# An antibody Fv against a YbaB/EbfC family protein

The target was a YbaB/EbfC family DNA-binding protein from Cytophagaceae.

Target sequence (residues unprefixed below): MQTQTIEGIKSQLENFRSNLIEEFQDANQRVKLKINGHFKIIELKVPDDLRTEEIERIVPELFTKAIESIGNRIRQKLEEMQTVPN

Starting Fv (heavy chain H:, light chain L:, each numbered sequentially): VH: QVQLVQSGAEVKETGESLNISCKVSGNNFAFPWTSWVRQMPGNGLEWMGRIYPGDSKKNYRPSFQGHVTISADKSTSTAYLQWRSLKASDTAMYYCARASDDDDDDDWLFEILSIWGQGTMVTVSS VL: EIVMTQSPLTLPVTPGAPASISCRSSQSLLNRQGILLLDWYLQKPGQSPQLLIYLASNRASGVPDRFSGSGSGTDFTLKISRVEAEDVGVYYCMQSYPGFDFGQGTRLEIK

In silico complex, binder last:
């Protein structure tokens, strides 16, 4: 019984993460990253005129920002699912 | 696998400041709460507080509020427990603990303290 | 804050005999999803605490099947079917709903 309830919670969270889609941009709004709650990249747009060293700086920064933001959203969802005494 | 490595033992005097650390290895997932637990000599375990590194949200047991500060540095994956002015009653073993960051584990979903640091012994003499 | 009361506080056991440790909470540990937020830890002499049982009845990885947990609402039990010398230490229950409150500990001793 408790095992089936846990699997239900995992399924609900799985659906939330799959439907959590966010977009991130660098400071100059040249590079765009669209990524879901499982950290799967849905879209990465990089202008043709960026230098290699810019790409190597910007893309990791965007991914780091995305991981933190999405992680915070997932934490908040978990708290909503589990919060407040009966 | 995630491991928690704490800073070494400390011998201090009352009134001194102290900062002890808990470094998380393998931490692409900067998101589980990190808790601090005190064990005074000959006594049981006592939860002190926790921090969520992603947004620095903190919770303290009321008895520790204002006496200690919990913080984190995401760039070094390190959590800290800090005193501005130590008391003799701060003599204790201090552990950090957190859930596994494995997506498939139940630990992460329910904040289960499955991973513990080795402890930092703090001795405060007057 | 939830008061967690363990009994007995000291448990001398003959090797090979069963052992039972009780943990009682001052309020229900059942969350909104129907999950019992009660965990058990063992602290062996000179070691950090280690998770034994999570969510009332689930064994942590690597924990022998002679350990089992049960309970409902406010009354929880940890059982060891056959105590071995390596089981010596202090057993703590802990609630994570809300906050994180440990029981006083039960020292298991071989007599």
């Amino acid at each position: 019984m408790q095992t089936q309830t846990i699997e239900g919670i995992k399924s609900q969270l799985e659906n939330f993460r799959s439907n959590l889609i966010e977009e991130f941009q660098d400071a100059n709004q040249r590079v765009k990253l669209k990524i879901n709650g499982h950290f799967k990249i849905i879209e990465l747009k990089v202008p043709d005129d960026l230098r290699t060293e810019e790409i190597e700086r910007i893309v990791p920064e965007l991914f780091t920002k995305a991981i933190e933001s999405i992680g915070n959203r997932i934490r908040q969802k978990l708290e909503e699912m589990q919060t407040v005494p009966n | 696998q995630v491991q928690l490595v704490q800073s070494g033992a400390e011998v201090k005097e009352t009134g001194e400041s102290l900062n002890i650390s808990c470094k998380v290895s393998g931490n692409n997932f900067a998101f589980p709460w990190t808790s601090w637990v005190r064990q005074m000599p000959g006594n049981g375990l006592e939860w002190m507080g926790r921090i969520y590194p992603g947004d620095s949200k903190k919770n303290y047991r009321p008895s520790f509020q204002g006496h200690v500060t919990i913080s984190a540095d995401k760039s070094t994956s390190t959590a800290y427990l800090q005193w501005r002015s130590l008391k003799a009653s701060d003599t204790a073993m201090y552990y950090c603990a957190r859930a596994s960051d494995d997506d498939d584990d139940d630990d992460w979903l329910f904040e289960i303290l499955s991973i513990w640091g080795q402890g930092t012994m703090v001795t405060v003499s007057s | 804050e939830i008061v967690m009361t363990q009994s007995p506080l000291t448990l001398p056991v003959t090797p090979g005999a069963p052992a039972s440790i009780s943990c009682r909470s001052s309020q229900s540990l059942l969350n909104r999803q129907g999950i019992l937020l009660l965990d058990w830890y063992l602290q062996k002499p000179g070691q950090s605490p280690q998770l034994l049982i999570y969510l009332a009845s689930n064994r942590a990885s690597g924990v022998p099947d002679r350990f089992s947990g049960s309970g409902s609402g406010t009354d929880f039990t940890l059982k060891i079917s056959r105590v071995e010398a390596e089981d010596v230490g202090v057993y703590y229950c802990m609630q994570s709903y809300p906050g994180f409150d440990f029981g006083q500990g039960t020292r298991l001793e071989i007599k």

All structures and binding effects described here were computed rather than measured.

## CDR-H3 and the target's helices

Predicted binding after H:Asp103 to Ser and H:Leu109 to Gly was reduced relative to the starting Fv, the first parent sequence. In CDR-H3, H:Asp103 had formed a salt bridge with Arg17, while H:Leu109 lay against Lys10 and hydrogen bonded to Gln82 through its backbone. The mutant had no reliable pose, perhaps because it gave up both a charge pair and a hydrophobic side chain.

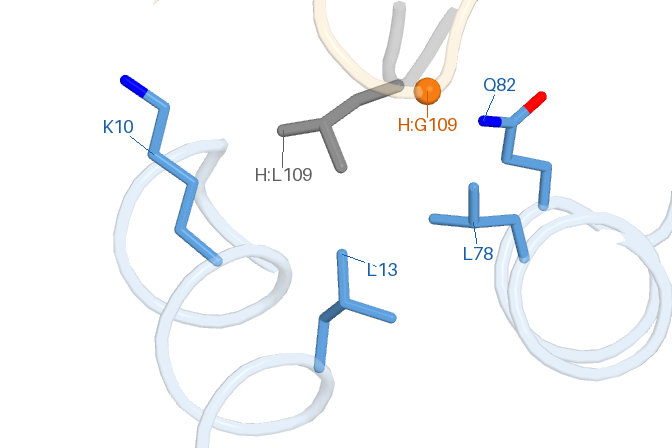
H:Leu109 to Gly beside Lys10, Leu13, Leu78 and Gln82, with the old side chain gray, the new one orange and target residues blue. Only one of the repeated predictions is pictured each time, with dashes for its possible hydrogen bonds; a bond that most other predictions lack is treated as absent in the text.

Predicted affinity after H:Phe31 to Tyr and H:Trp108 to Gln was about unchanged, and the parent sequence stayed. In CDR-H1, H:Tyr31 traded the phenylalanine's contacts with Ile67 and Gly71 for Phe39, Ile74 and a hydrogen bond to Arg17. H:Gln108 only grazed Arg17, whereas tryptophan had covered Leu13, Ile74 and Leu78. Gain and loss may have cancelled.

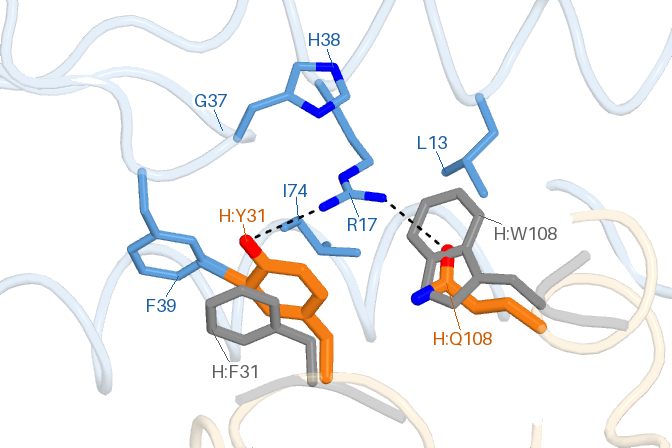
H:Phe31 to Tyr and H:Trp108 to Gln near Leu13, Arg17, Phe39 and Ile74, with the old binder laid onto the new pose.

The modelled outcome of H:Tyr52 to Lys, H:Asp103 to Trp, H:Leu109 to Val and H:Phe110 to Tyr was a large loss of binding. In CDR-H2, H:Tyr52 had hydrogen bonded to the Gly71 backbone and rested on Asn72 and Arg75, where lysine could meet repulsion. H:Phe110 had covered Ile6, Ile9 and Gln82. The Arg17 salt bridge was also forfeited, and no dependable pose emerged to separate these effects.

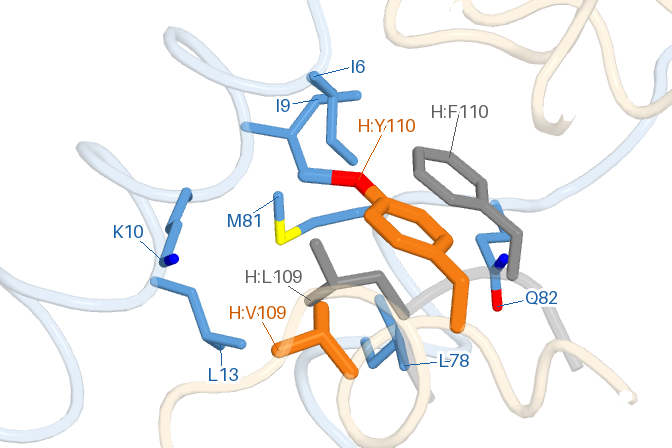
H:Phe110 to Tyr and H:Leu109 to Val near Ile6, Ile9, Lys10 and Gln82.

Binding after H:Tyr52 to Thr and H:Phe110 to Thr was predicted to fall. The mutant could not be placed with confidence. Threonine was probably too short to replace either ring, against Arg75 or against Ile6 and Ile9.

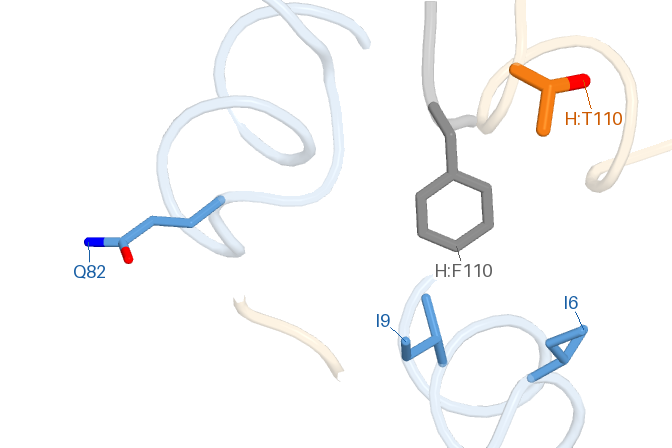
H:Phe110 to Thr beside Ile6, Ile9 and Gln82.

Computed affinity after H:Phe110 to Tyr and L:Asn31 to Arg was reduced, again without a trustworthy pose. L:Asn31, in CDR-L1, had only brushed Gln82. A hydroxyl near the target's isoleucines may have been costly, though the bulky new arginine could also have been responsible.

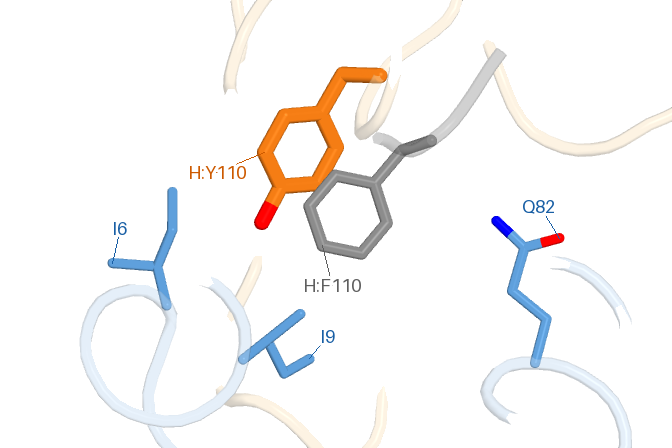
H:Phe110 to Tyr beside Ile6, Ile9 and Gln82.

## The target's two ends and the Arg75 face

The predicted outcome of H:Trp33 to Glu and L:Leu55 to Gln was a large loss of binding. H:Trp33 had lain against Arg75, and L:Leu55 in CDR-L2 had touched Ile6 and made a backbone hydrogen bond to Gln2. Glutamate offered a complementary charge, but no pose was convincing, suggesting that the lost nonpolar surfaces mattered more.

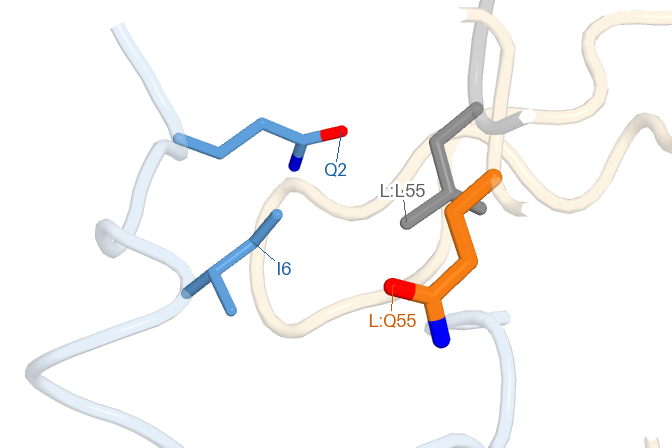
L:Leu55 to Gln beside Gln2 and Ile6.

Modelled binding after H:Phe110 to Asn and L:Gln33 to His was reduced, and the pose was unresolved. L:Gln33 had contacted Ile9 and Gln82 and hydrogen bonded to the Met81 backbone. Histidine may have missed that bond, and asparagine was a poor chemical match for the isoleucines under H:Phe110.

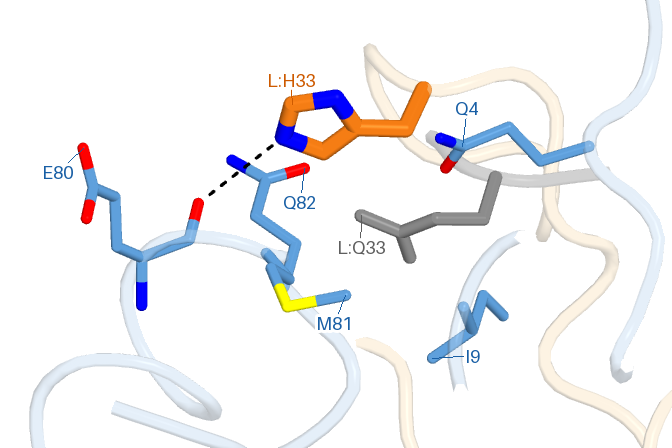
L:Gln33 to His near Ile9, Met81 and Gln82.

Predicted affinity after H:Ala30 to Pro and L:Gln33 to Asn was greatly improved, and this mutant became the parent sequence. The shorter L:Asn33 kept Ile9 and the Met81 bond but released Gln82. H:Phe110 moved from Gln82 to Thr83, and H:Arg50 gained a bond to the Pro85 backbone, while H:Leu109 and L:Tyr97 each lost a hydrogen bond. Neither residue at H:30 made steady contact, though proline may have stiffened CDR-H1. The contacts did not explain so large a gain.

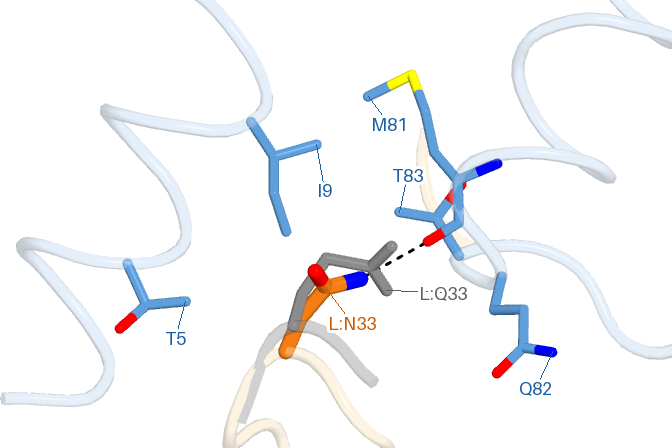
L:Gln33 to Asn near Ile9, Met81, Gln82 and Thr83.

The computed outcome of H:Trp33 to Tyr and H:Gly54 to Ile was a loss of binding. H:Tyr33 stayed on Arg75 and added a hydrogen bond to it. H:Ile54 reached Glu68, whereas glycine had skimmed Asn72. Contacts with Thr83, Val84 and Pro85 in the target's tail were lost, possibly outweighing these additions.

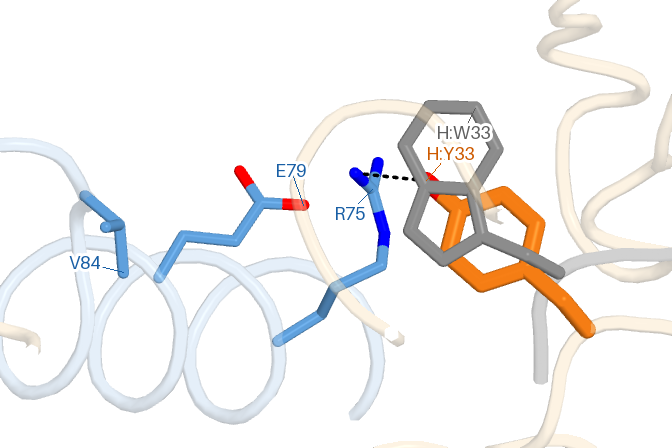
H:Trp33 to Tyr near Arg75 and Glu79.

Predicted binding after H:Trp33 to Tyr, H:Gly54 to Ser, L:Arg32 to Ser and L:Leu36 to Thr was reduced. H:Tyr33 hydrogen bonded to Glu79 and H:Ser54 to Asn72. However, L:Ser32 touched Val84 in place of arginine's bonds to Gln82 and the Glu80 backbone, and L:Thr36 lost the backbone bond to Gln2. The new bonds apparently did not compensate.

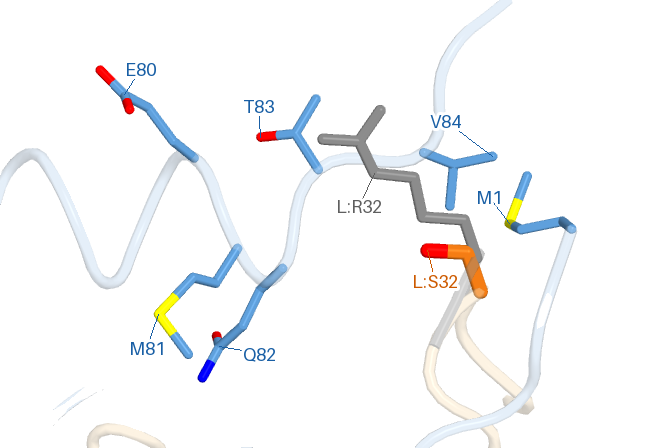
L:Arg32 to Ser near Glu80, Gln82 and Val84.

## The heavy-chain loops from Arg17 to Arg75

Modelled affinity after H:Phe29 to Leu and H:Phe110 to His was sharply reduced, with no credible pose. H:Phe29 had rested on Ile67, and H:Phe110 on Ile6, Ile9 and Thr83. Smaller or more polar replacements probably weakened both hydrophobic patches.

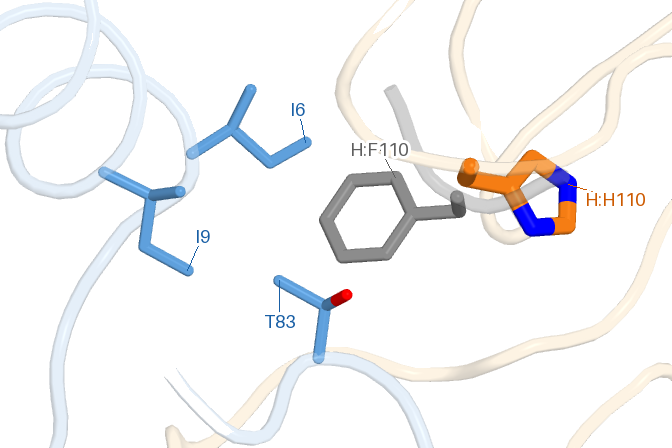
H:Phe110 to His beside Ile6, Ile9 and Thr83.

The predicted outcome of H:Lys57 to Glu and H:Asp103 to Gln was a large loss of binding. H:Glu57 turned a like-charge approach to Arg75 into a salt bridge, while H:Gln103 reduced the Arg17 salt bridge to a hydrogen bond. The pose shifted, and contacts with Thr83 and Pro85 disappeared. Charge pairing at Arg17 may have been worth more than at Arg75.

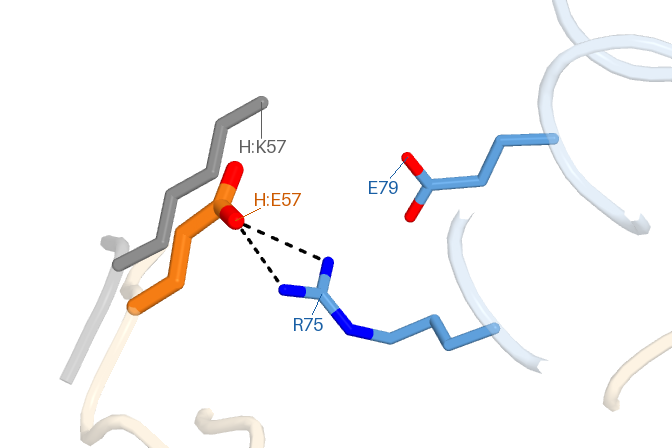
H:Lys57 to Glu near Arg75 and Glu79.

Computed binding after H:Phe31 to Tyr, H:Gly54 to Ala, H:Trp108 to Tyr and H:Glu111 to Asp was improved, giving a new parent sequence. In a shifted pose, H:Tyr31 left the phenylalanine's place at Glu68 to meet Phe39 and hydrogen bond to Arg17. H:Ala54 settled on Ile67 and Gly71, and H:Asp55 bonded to Asn72. H:Tyr108 kept Leu13 but not Ile74 or Leu78, and H:Asp111 let go of Val84. Unlike the earlier H:Tyr31 mutant, this one retained a ring at H:108, which may have helped, although no mutation was isolated.

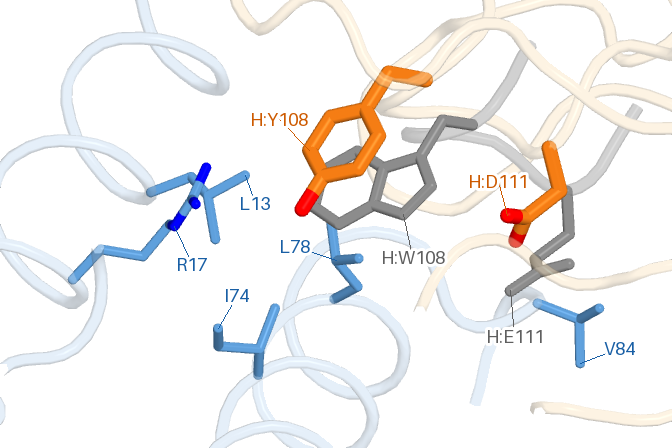
H:Trp108 to Tyr and H:Glu111 to Asp near Leu13, Ile74, Leu78 and Val84.

Predicted affinity after H:Tyr31 to Phe and H:Ala54 to Ile was reduced. Lacking the hydroxyl, H:Phe31 held neither Arg17 nor Phe39. H:Ile54 added Glu68 to alanine's contacts, but H:Tyr52 lost its bond to the Gly71 backbone, perhaps through crowding.

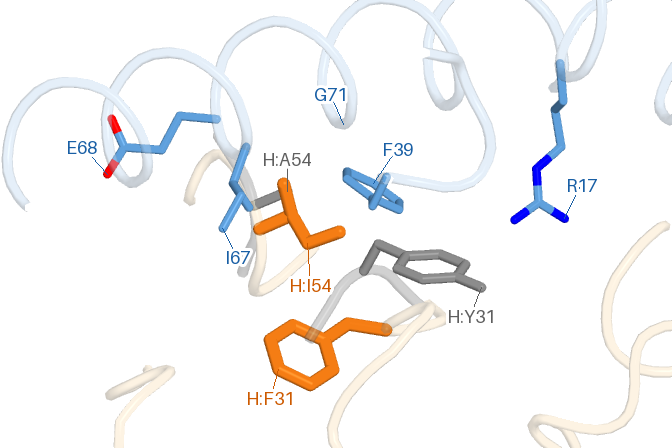
H:Ala54 to Ile and H:Tyr31 to Phe near Arg17, Phe39, Ile67, Glu68 and Gly71.

## The light-chain loops and their heavy-chain partners

The modelled outcome of H:Tyr52 to Ala, H:Leu109 to Trp, L:Asn33 to Gln and L:Leu55 to Phe was a large loss of binding. No pose could be trusted. Alanine removed the ring on Gly71 and Arg75, while the other mutations enlarged residues already in contact: H:Leu109 with Ile9, Lys10 and Leu13, L:Asn33 with Ile9 and Met81, and L:Leu55 with Ile6. Overfilling was a plausible contributor.

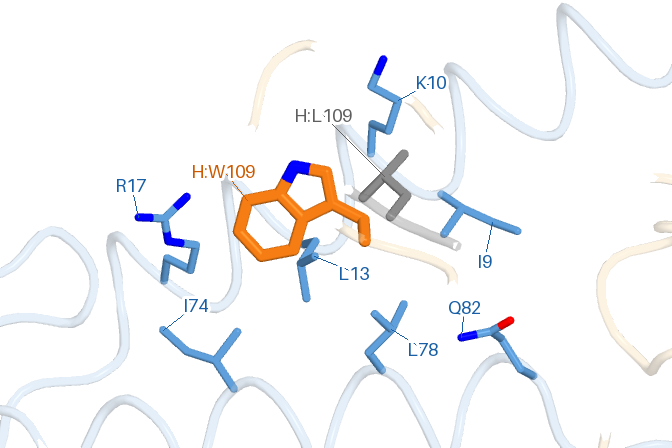
H:Leu109 to Trp near Ile9, Lys10, Leu13 and Gln82.

Binding after H:Ala54 to Ile and L:Tyr97 to Phe was predicted to weaken. H:Ile54 again reached Glu68 and H:Tyr52 again lost its Gly71 bond, supporting the idea of crowding. In CDR-L3, L:Phe97 only brushed Thr83 and Pro85, whereas tyrosine had lain on Val84 and Pro85.

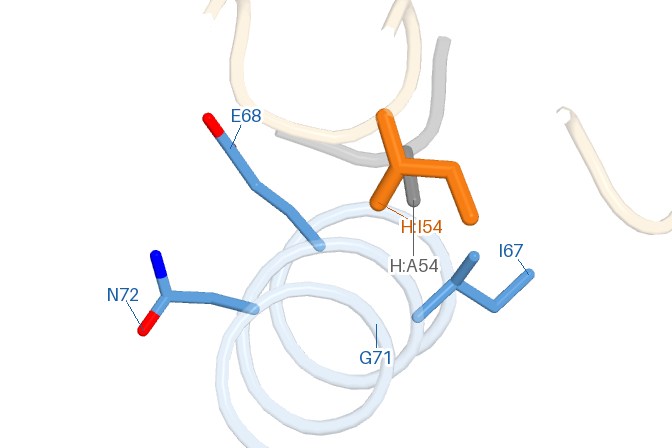
H:Ala54 to Ile beside Ile67, Glu68, Gly71 and Asn72.

Computed affinity after H:Phe29 to Arg, H:Asp105 to Thr, L:Arg32 to Phe and L:Ile35 to Val was reduced. H:Arg29 gave up Phe39 and Phe63 and brought a positive charge close to Arg17. L:Phe32 exchanged the Glu80 backbone bond for Val84, and the shorter L:Val35 loosened its contact with Gln2 and Thr5. Both residues at H:105 merely grazed Lys10, so the other mutations seemed likelier causes.

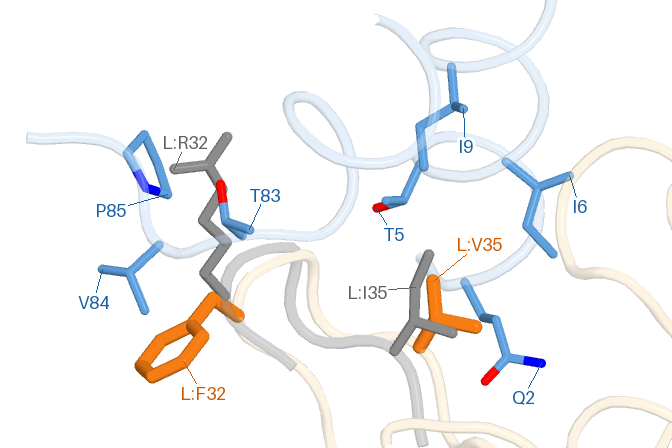
L:Arg32 to Phe and L:Ile35 to Val near Gln2, Thr5, Ile6 and Val84.

The predicted outcome of H:Tyr31 to Phe and L:Arg32 to Ser was a large loss of binding. The hydrogen bonds to Arg17 and the Glu80 backbone both vanished, and the replacements made only glancing contacts. CDR-H2 also loosened from Gly71 and Asn72. A regained salt bridge between framework H:Lys74 and Glu68 apparently could not offset this.

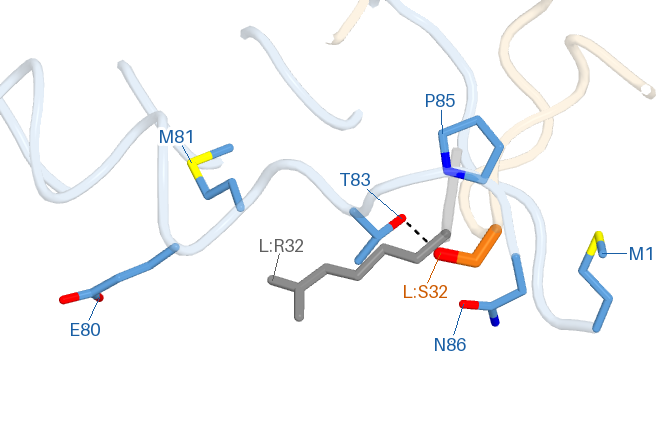
L:Arg32 to Ser near Glu80, Met81 and Thr83.

## The interface as a whole

The best design carried H:Ala30 to Pro, H:Phe31 to Tyr, H:Gly54 to Ala, H:Trp108 to Tyr, H:Glu111 to Asp and L:Gln33 to Asn. Its predicted binding was far better than that of the starting Fv, and its interface was modelled with moderate confidence.

Best design: VH: QVQLVQSGAEVKETGESLNISCKVSGNNFPYPWTSWVRQMPGNGLEWMGRIYPADSKKNYRPSFQGHVTISADKSTSTAYLQWRSLKASDTAMYYCARASDDDDDDDYLFDILSIWGQGTMVTVSS VL: EIVMTQSPLTLPVTPGAPASISCRSSQSLLNRNGILLLDWYLQKPGQSPQLLIYLASNRASGVPDRFSGSGSGTDFTLKISRVEAEDVGVYYCMQSYPGFDFGQGTRLEIK

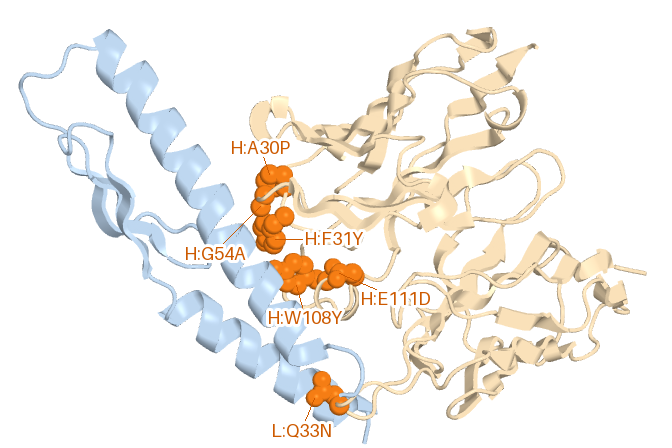
The whole final complex, with the target pale blue, the binder pale orange and side chains that differ from the start as orange spheres.

Every mutant combined mutations, so preferences at single positions remained inferences. On the target's first helix, the predictions favored hydrophobic cover for Ile6, Ile9 and Leu13 from H:Phe110, H:Leu109, L:Leu55 and a ring at H:108. They favored acids at H:103 and H:106 for Arg17 and Lys10, with the H:Tyr31 hydroxyl also bonding to Arg17 and H:Phe29 resting on Phe39.

On the helix running from Ile67 to Arg75, they favored the rings of H:Trp33 and H:Tyr52 against Arg75, and a small alanine at H:54 against Gly71. Toward the C-terminus, they favored hydrogen bond donors, L:Arg32 and L:Asn33, for the Glu80 and Met81 backbone, and L:Tyr97 over Val84 and Pro85.

The predictions argued against polar replacements for H:Phe110, isoleucine at H:54, removing the H:Tyr52 ring, neutralizing H:Asp103, and gaining a polar contact at the expense of these anchors.